# Mutating a nanobody against a DUF4258 domain protein

The surface covered by the starting nanobody ran from the end of a helix, through a short loop with an exposed phenylalanine, and onto the adjoining strands. It offered a mixture of nonpolar side chains, aspartates and accessible backbone. The target was a DUF4258 domain-containing protein from a Gammaproteobacteria bacterium.

Target sequence: MQLEWSFAKNTQLKQERGLCFEDVEQALSGDGFVDDLPHLNAEQYPNQRLLIVLIDHYPCVVPYIRDGNKLFLKTIYPNQKLKSLFLERNDDE

Starting nanobody: EVQLVESGGGLVQAGGSLRLSCAASGRTSGIPSMGWFRQAPGKERTFVARILVATGSTYYADSVKGRFTISRDNAKNTVYLQMNSLKPEDTAIYYCAAQVRIAGGLSRRYWGQGTQVTVSS

The predicted pose of the binder on its target:
């Protein structure tokens, strides 16, 4: 299973938000996985899903599409509303 | 509430293989991922492998990539770690972990009791 993404979008994310898709890959290959959900509008976007990951302890939503053995990551948007929910429920407590 | 039970640990010589199992039980709204972490003596618990249930996609720590394979039983809620080409540095307590959806849209990680893997030279 391979993660893929647009090079142009990755450059844009790095410049505009200080994030990149490699950060998502590192989170999934480490301690940063939180959830994997169907898209909220599954009827209109039946092939899209949302990864929830922590990047530098910050929750991020990563829309993606599965195409065979590939997962195409569309973008990364930080979601500060999720931060208190996941930090409050930390396993270390 | 979810319970995780590991099995399959033991003593093996370098170059050998072991297969770990982890069965999840209990009531749940869903388990989006299961995986393995390990803790060597005197060190922090570190990530080994993860499988995402919805897609079957797998992720590995660099130190085990190509040697370890995580898989999931289609019957459900059981994951395996096939460990090949074992090295003394793989010696650790191996913990099964599951990310579980709980009420309120929250997610919690549950841990098994751990199973010892010892690799002798």
């Amino acid at each position: 299973m391979q993660l893929e993404w647009s090079f142009a979008k990755n450059t844009q994310l790095k410049q505009e938000r200080g994030l990149c898709f490699e950060d998502v890959e590192q989170a999934l290959s480490g301690d940063g996985f939180v959830d994997d959900l169907p898209h909220l509008n599954a009827e209109q976007y039946p092939n899209q899903r949302l990864l929830i990951v922590l990047i530098d302890h910050y929750p991020c939503v990563v829309p993606y599409i599965r195409d065979g053995n590939k997962l195409f990551l569309k973008t990364i948007y930080p979601n500060q509303k999720l931060k208190s929910l996941f930090l409050e429920r930390n396993d270390d407590e | 509430e979810v319970q995780l039970v590991e099995s399959g640990g033991g003593l093996v010589q370098a170059g050998g293989s072991l297969r770990l199992s982890c069965a999840a039980s209990g009531r749940t709204s869903g388990i989006p991922s299961m995986g393995w972490f390990r803790q060597a003596p005197g060190k922090e618990r570190t990530f080994v492998a993860r499988i995402l249930v919805a897609t079957g996609s797998t992720y590995y720590a660099d130190s085990v990539k190509g040697r370890f394979t995580i898989s999931r039983d289609n019957a459900k809620n059981t994951v395996y770690l096939q460990m090949n080409s074992l090295k003394p540095e793989d010696t650790a307590i191996y913990y099964c972990a599951a990310q579980v959806r709980i009420a309120g849209g929250l997610s919690r990680r549950y841990w098994g009791q751990g199973t010892q893997v010892t690799v002798s030279s």

Residues were numbered sequentially along each chain, without an antibody numbering scheme. All structures and binding effects described here were computed, and none was measured.

In the starting model, binder residues from CDR1, CDR2 and CDR3 gathered around target Phe33. CDR2 and the nearby framework covered the helix end at target Leu28 and Ser29, while CDR3 arginines paired with target Asp31 and Asp35. A script chose the mutations. Each candidate was made from and compared with the reference, meaning the best design so far, which at first was the starting nanobody.

1. The first candidate combined R50G and Y59R in CDR2. Binder Arg50 had hydrogen-bonded to the backbone of target Leu28 and Gly30 and leaned on Phe33, while binder Tyr59 had covered target Leu3, Leu28 and Ser29. Predicted binding was far weaker. No reliable pose emerged, so the new residues could not be assigned contacts. Losing both side chains probably undid the hold on the helix end, although their separate costs were unknown.

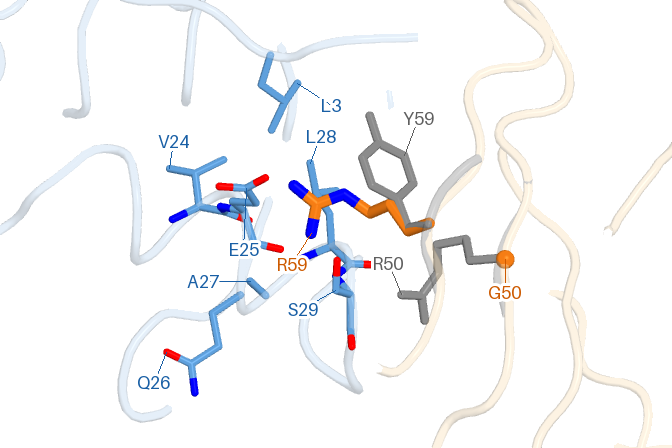
R50G and Y59R laid onto the reference pose, with old side chains in gray, new ones in orange, and target residues including Leu3, Leu28 and Ser29 in blue. In every panel, a dashed line is a polar contact in that particular model; only those that persist from model to model count as bonds in the text.

2. P32D in CDR1 came with S57P in CDR2. Binder Pro32 had rested against target Phe33, and binder Ser57 against target Met1. The candidate was far inferior by the score and could not be placed on the target with confidence. A new carboxylate may have been repelled by target Asp35 and Asp36, or proline may have distorted the CDR2 backbone.

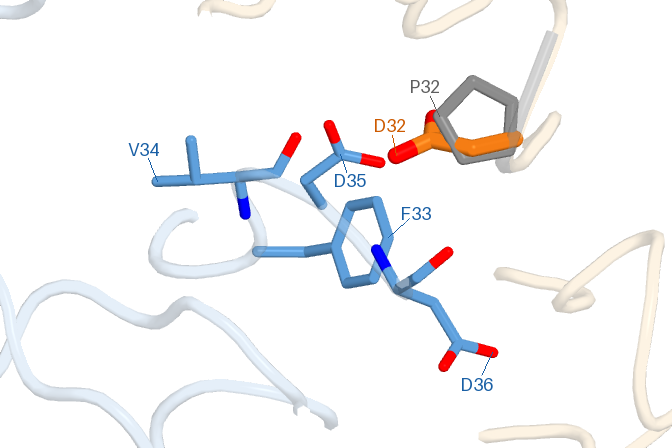
P32D superimposed on the reference pose, beside target Phe33, Val34, Asp35 and Asp36.

3. Y59L alone replaced the binder tyrosine that lay across target Leu3, Leu28 and Ser29. This made predicted binding much weaker, and the model gave no dependable arrangement of the complex. Leucine is hydrophobic but lacks the reach, flat ring and hydroxyl of tyrosine, so nonpolar character alone appeared insufficient here.

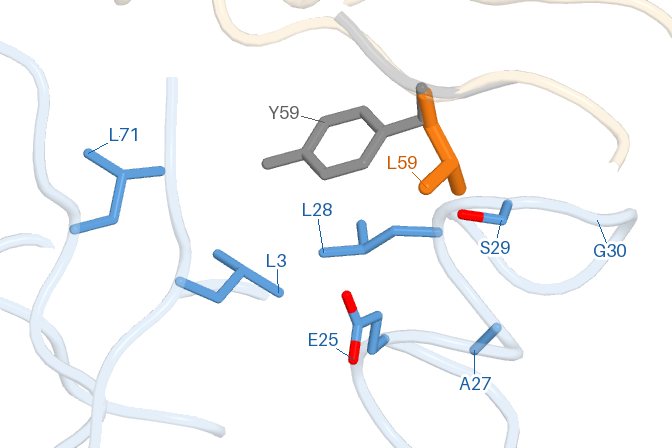
Y59L laid onto the reference pose near target Leu3, Leu28, Ser29 and Leu71.

4. R108W and R109N changed adjacent CDR3 residues. Binder Arg108 had only grazed target Arg89 and Asp91, whereas binder Arg109 had formed a salt bridge with target Asp31 and a hydrogen bond to its backbone. By the score, the pair was far inferior to the reference. The pose was too uncertain to interpret. Short, neutral asparagine could not have kept the salt bridge, which was a plausible cause, but the bulky tryptophan may also have contributed.

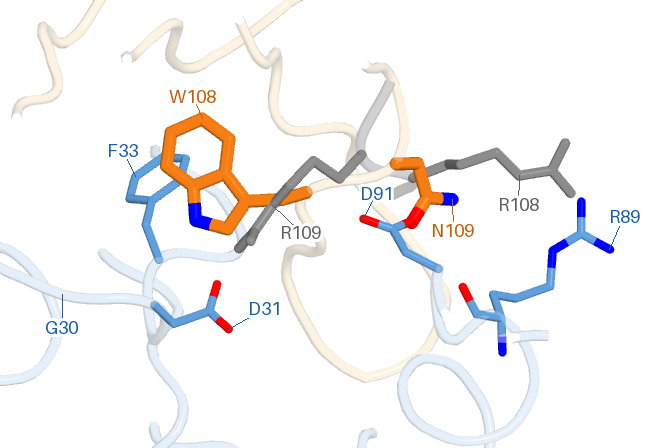
R108W and R109N overlaid on the reference pose, with target Asp31, Phe33, Arg89 and Asp91.

5. P32A and G104A put alanines into CDR1 and CDR3. Binder Pro32 had touched target Phe33, and binder Gly104 had made no consistent contact. Predicted binding was stronger, and this candidate became the reference. Ala32 still touched target Phe33 and Ala104 still had no steady partner, so the contacts did not explain the gain. Either mutation might have favored a loop shape suited to the bound state.

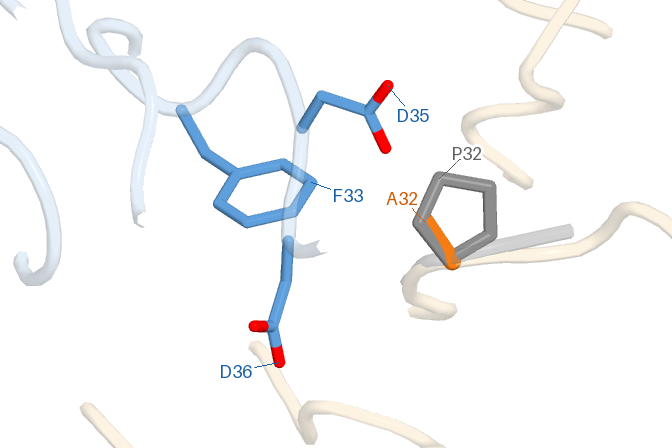
P32A beside target Phe33, Asp35 and Asp36.

6. R50L was paired with G105A. Binder Arg50 had bonded to the backbone of target Leu28 and Gly30 while lying against Phe33, and binder Gly105 in CDR3 had merely brushed target Phe86. The result was far inferior by the score. The nanobody shifted, bringing Leu50 onto target Asp35 and Leu37, and Ala105 onto target Ser29 with a backbone hydrogen bond to Gly30. Binder Phe37, Phe47 and Thr55 lost their respective contacts with target Asp31, Gly30 and Tyr64. Together with candidate 1, this suggested that the arginine's hydrogen bonds helped position the binder, though neither candidate changed it alone.

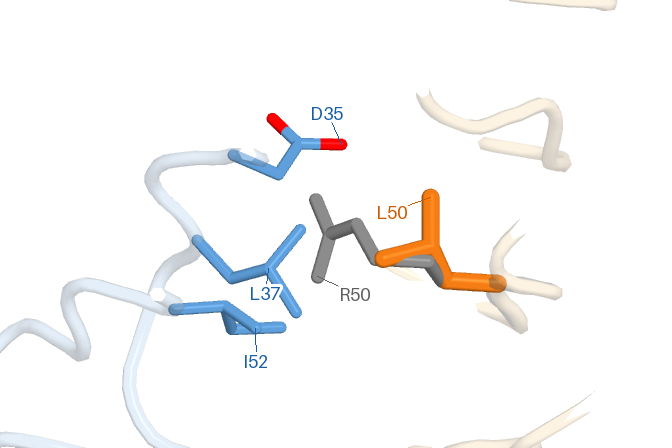
R50L near target Asp35, Leu37 and Ile52, with the earlier binder laid onto the new pose.

7. S33L in CDR1 and Q99L in CDR3 were introduced together. Both original binder residues had contacted target Phe33, and Gln99 had also reached target Val34. Predicted binding became far weaker, with no trustworthy pose. Leucine may have been too large for the space that serine occupied beside the ring, or the glutamine's polar amide may have been needed next to the target backbone.

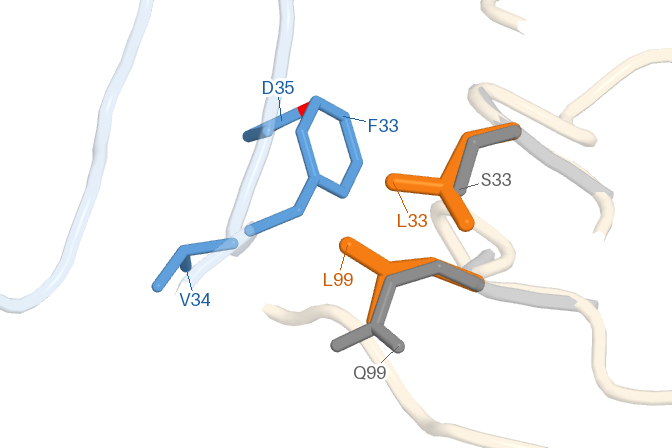
S33L and Q99L placed on the reference pose around target Phe33, Val34 and Asp35.

8. A32P restored the CDR1 proline, and T55G removed a CDR2 side chain. Binder Ala32 had met target Phe33, while binder Thr55 had sat against target Tyr64 and Leu71. This combination was much inferior by the score. In a shifted pose, Pro32 touched target Phe33 and Asp35, and the Gly55 backbone hydrogen-bonded to target Arg66. Binder Leu106 gained contact with target Leu85, and binder Arg109 bonded to the backbone of target Asp31. However, packing was lost between binder Tyr59 and target Ser29, and between binder Arg101 and target Asp35. Glycine probably removed support from CDR2, and the proline may have undone some of the earlier gain.

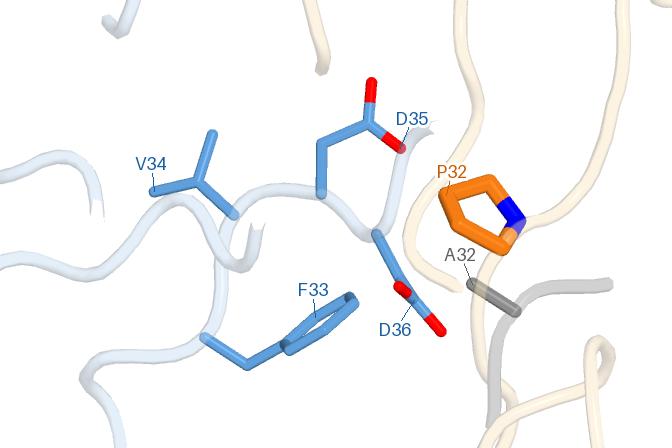
A32P next to target Phe33, Val34, Asp35 and Asp36.

9. S33A and T55V each exchanged a hydroxyl-bearing side chain for a nonpolar one. Binder Ser33 had bordered target Phe33, and binder Thr55 had contacted target Tyr64 and Leu71. The candidate was superior by the score, so both mutations passed into the reference. Ala33 stayed against target Phe33, while Val55 kept the threonine's partners and added both packing and a backbone hydrogen bond with target Arg66. Binder Leu52 also reached target Asp36. Small nonpolar groups probably suited these aromatic and aliphatic neighbors, but neither mutation could be credited separately.

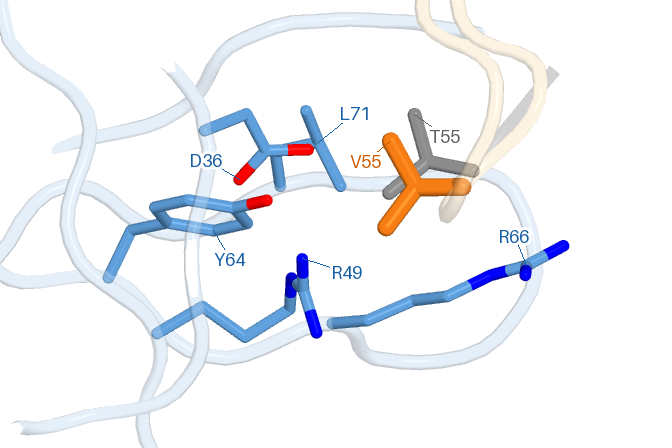
T55V among target Asp36, Arg49, Tyr64, Arg66 and Leu71.

10. Y59L was tried on the new reference, this time with R108V. Binder Tyr59 had spanned target Leu3, Leu28 and Ser29, and binder Arg108 had made only glancing contact with target Arg89. Much weaker binding was predicted. Leu59 reached only target Leu28, and Val108 had no stable partner. Binder Val55 traded target Leu71 for Arg49, and binder Leu52 left target Asp36. New contacts from binder Arg101 to target Leu37 and from binder Arg109 to the target Asp31 backbone evidently did not compensate. The leucine's smaller footprint fitted the result of candidate 3, although R108V may have added to the loss.

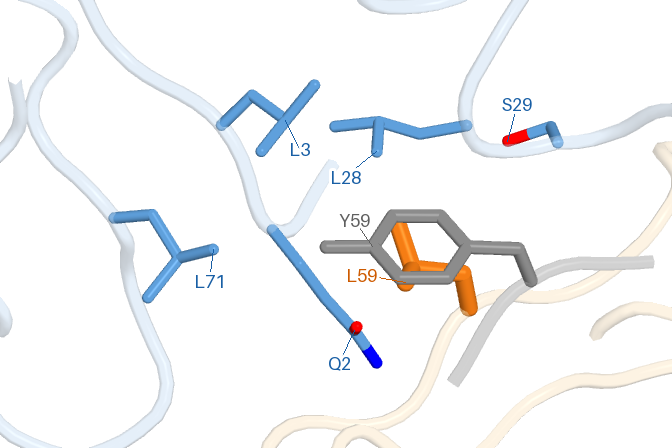
Y59L facing target Leu3, Leu28, Ser29 and Leu71.

11. R108G on its own removed the binder side chain that had skimmed target Arg89. Predicted binding was weaker than for the reference. Gly108 made no lasting contact, and the loss of so marginal an interaction hardly explained the outcome. Glycine may have loosened CDR3, or the positive charge may have been useful near an acidic target.

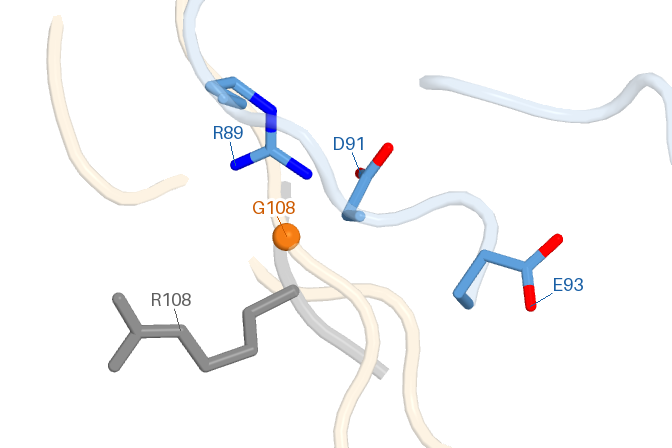
R108G near target Arg89, Asp91 and Glu93.

12. V55W was combined with R109I. Binder Val55 had nestled against target Tyr64, Arg66 and Leu71, with a backbone hydrogen bond to Arg66, and binder Arg109 had paired with target Asp31. By the score this candidate was far inferior. The pose moved, and Trp55 touched the valine's partners plus target Arg49 but lacked the hydrogen bond. Ile109 found no steady contact, while binder Arg101 gained one with target Leu37. The missing salt bridge was a likely cost, as in candidate 4, though the large indole could also have displaced the binder.

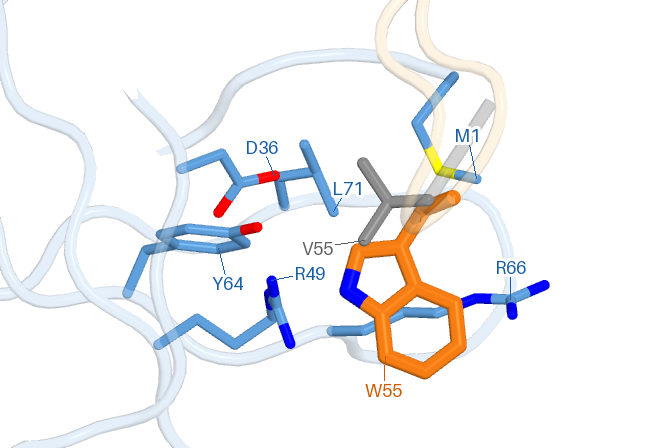
V55W with target Arg49, Tyr64, Arg66 and Leu71.

13. V55A shortened the binder valine that contacted target Tyr64, Arg66 and Leu71. The mutation left predicted binding weaker. Ala55 retained only target Leu71, the backbone hydrogen bond to target Arg66 passed to binder Ala54, and binder Leu52 lost target Asp36. A methyl group seemed too small to cover this patch as the branched valine had.

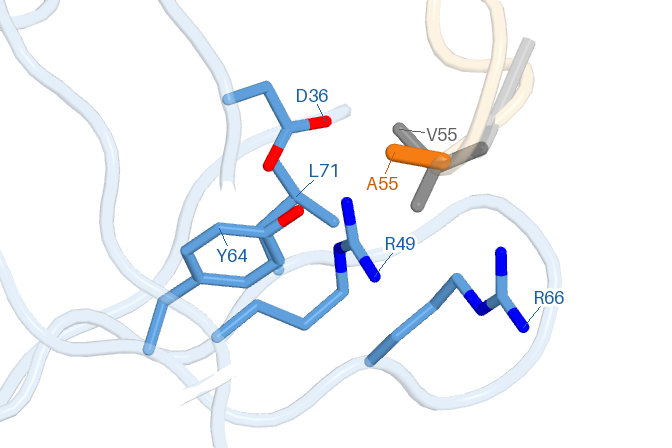
V55A beside target Asp36, Tyr64, Arg66 and Leu71.

14. A104V enlarged a binder CDR3 residue that had no regular contact with the target. Predicted binding was essentially unchanged, and the reference kept its alanine. Val104 did reach target Leu40, but this contact apparently buried too little surface to matter.

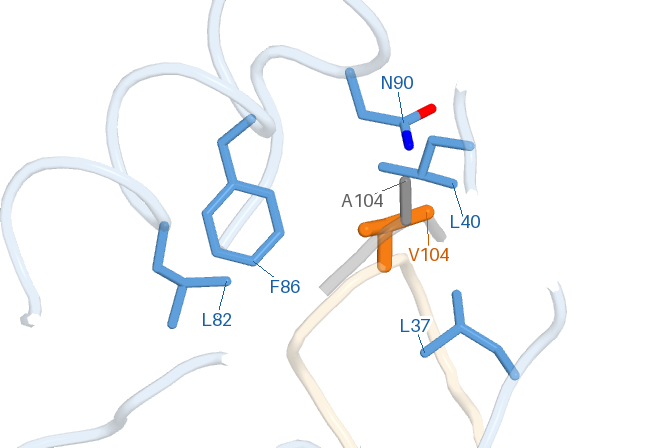
A104V near target Leu37, Leu40, Leu82 and Phe86.

15. A104F placed an aromatic ring at the same binder position, where alanine had lacked a steady partner. Stronger binding was predicted, and the candidate became the reference. Phe104 lay against target Leu37, Leu40, Ile52, Val61 and Lys83. Binder Gln99 also gained a hydrogen bond to the backbone of target Phe33, and binder Arg101 met target Leu37. The ring probably reached far enough to bury a largely hydrophobic patch that alanine had missed and valine had met only at its edge.

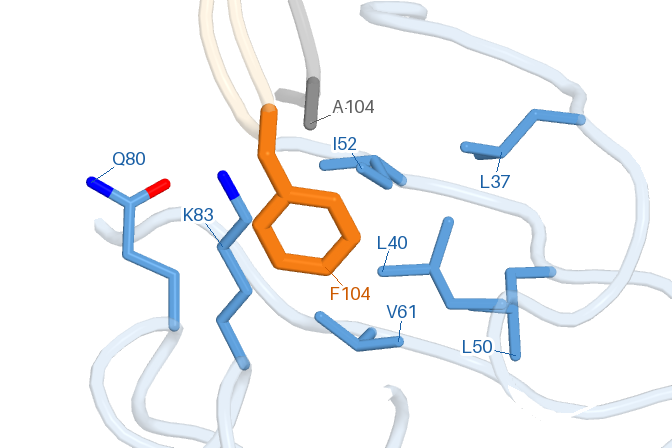
A104F among target Leu37, Leu40, Ile52, Val61 and Lys83.

16. S107V changed the binder CDR3 serine that had touched target Val34 and hydrogen-bonded to its backbone. The candidate proved inferior by the score. Val107 contacted target Val34 and Asp35 without that bond, and binder Phe104 lost target Leu37, Ile52 and Val61. The small polar serine had likely held the loop where the ring could settle, which would explain how the effect spread along CDR3.

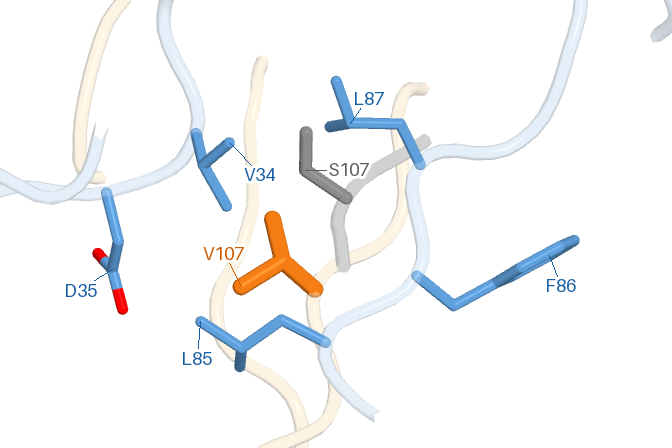
S107V alongside target Val34, Asp35, Leu85 and Phe86.

17. Y59R, now without a second mutation, replaced the binder ring that covered target Leu3, Leu28 and Ser29. Predicted binding was far weaker, and no convincing pose was obtained. A flexible, charged side chain was presumably a poor match for the target leucines, consistent with the preference for tyrosine seen with Y59L.

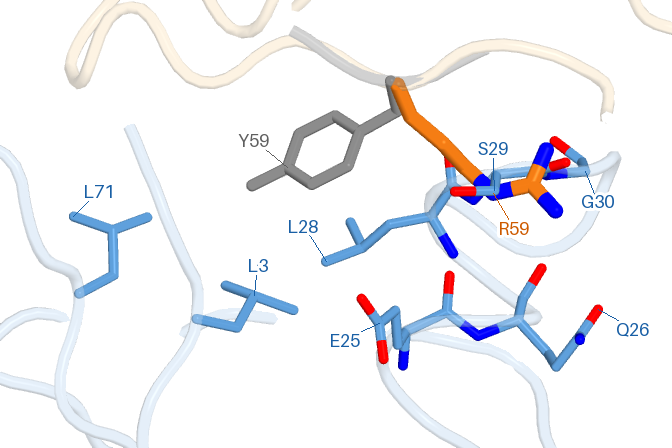
Y59R laid onto the reference pose by target Leu3, Glu25, Leu28 and Ser29.

The best design overall was candidate 15, which carried P32A, S33A, T55V and G104F relative to the starting nanobody. Its predicted binding was far stronger than at the start, and its interface was modelled with confidence.

Final nanobody: EVQLVESGGGLVQAGGSLRLSCAASGRTSGIAAMGWFRQAPGKERTFVARILVAVGSTYYADSVKGRFTISRDNAKNTVYLQMNSLKPEDTAIYYCAAQVRIAFGLSRRYWGQGTQVTVSS

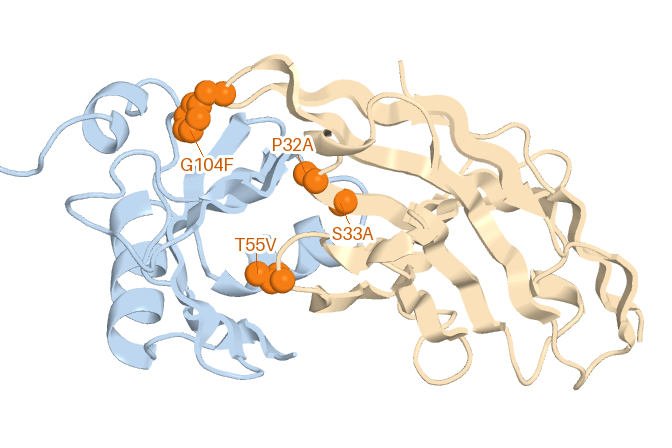
The whole final complex, with the target in pale blue, the binder in pale orange, and side chains that differ from the start as orange spheres.

Taken together, the predictions favored a binder that surrounded target Phe33 and set an aromatic side chain on each side of it. Binder Tyr59 covered the helix end, where neither leucine nor arginine could substitute. Binder Phe104 occupied the patch around target Leu37, Leu40, Ile52 and Val61, where valine had brought no benefit. Small nonpolar residues were favored at binder positions 32 and 33, although both alanines arrived alongside other mutations. At binder position 55, valine was preferred to alanine, even though it was not among the final model's main contacts.

The favored polar contacts came from binder Arg50, Gln99 and Ser107 to the target backbone, and from binder Arg101 and Arg109 to target Asp35 and Asp31, respectively. Among these binder residues, only Ser107 was changed in isolation, and Arg101 was never mutated. The predictions argued against exchanging such hydrogen bonds and salt bridges for hydrophobic bulk, and against glycine at binder position 108. Less certainly, because the evidence came from paired mutations, they also disfavored an acidic residue at binder position 32 and larger side chains at 33 and 55.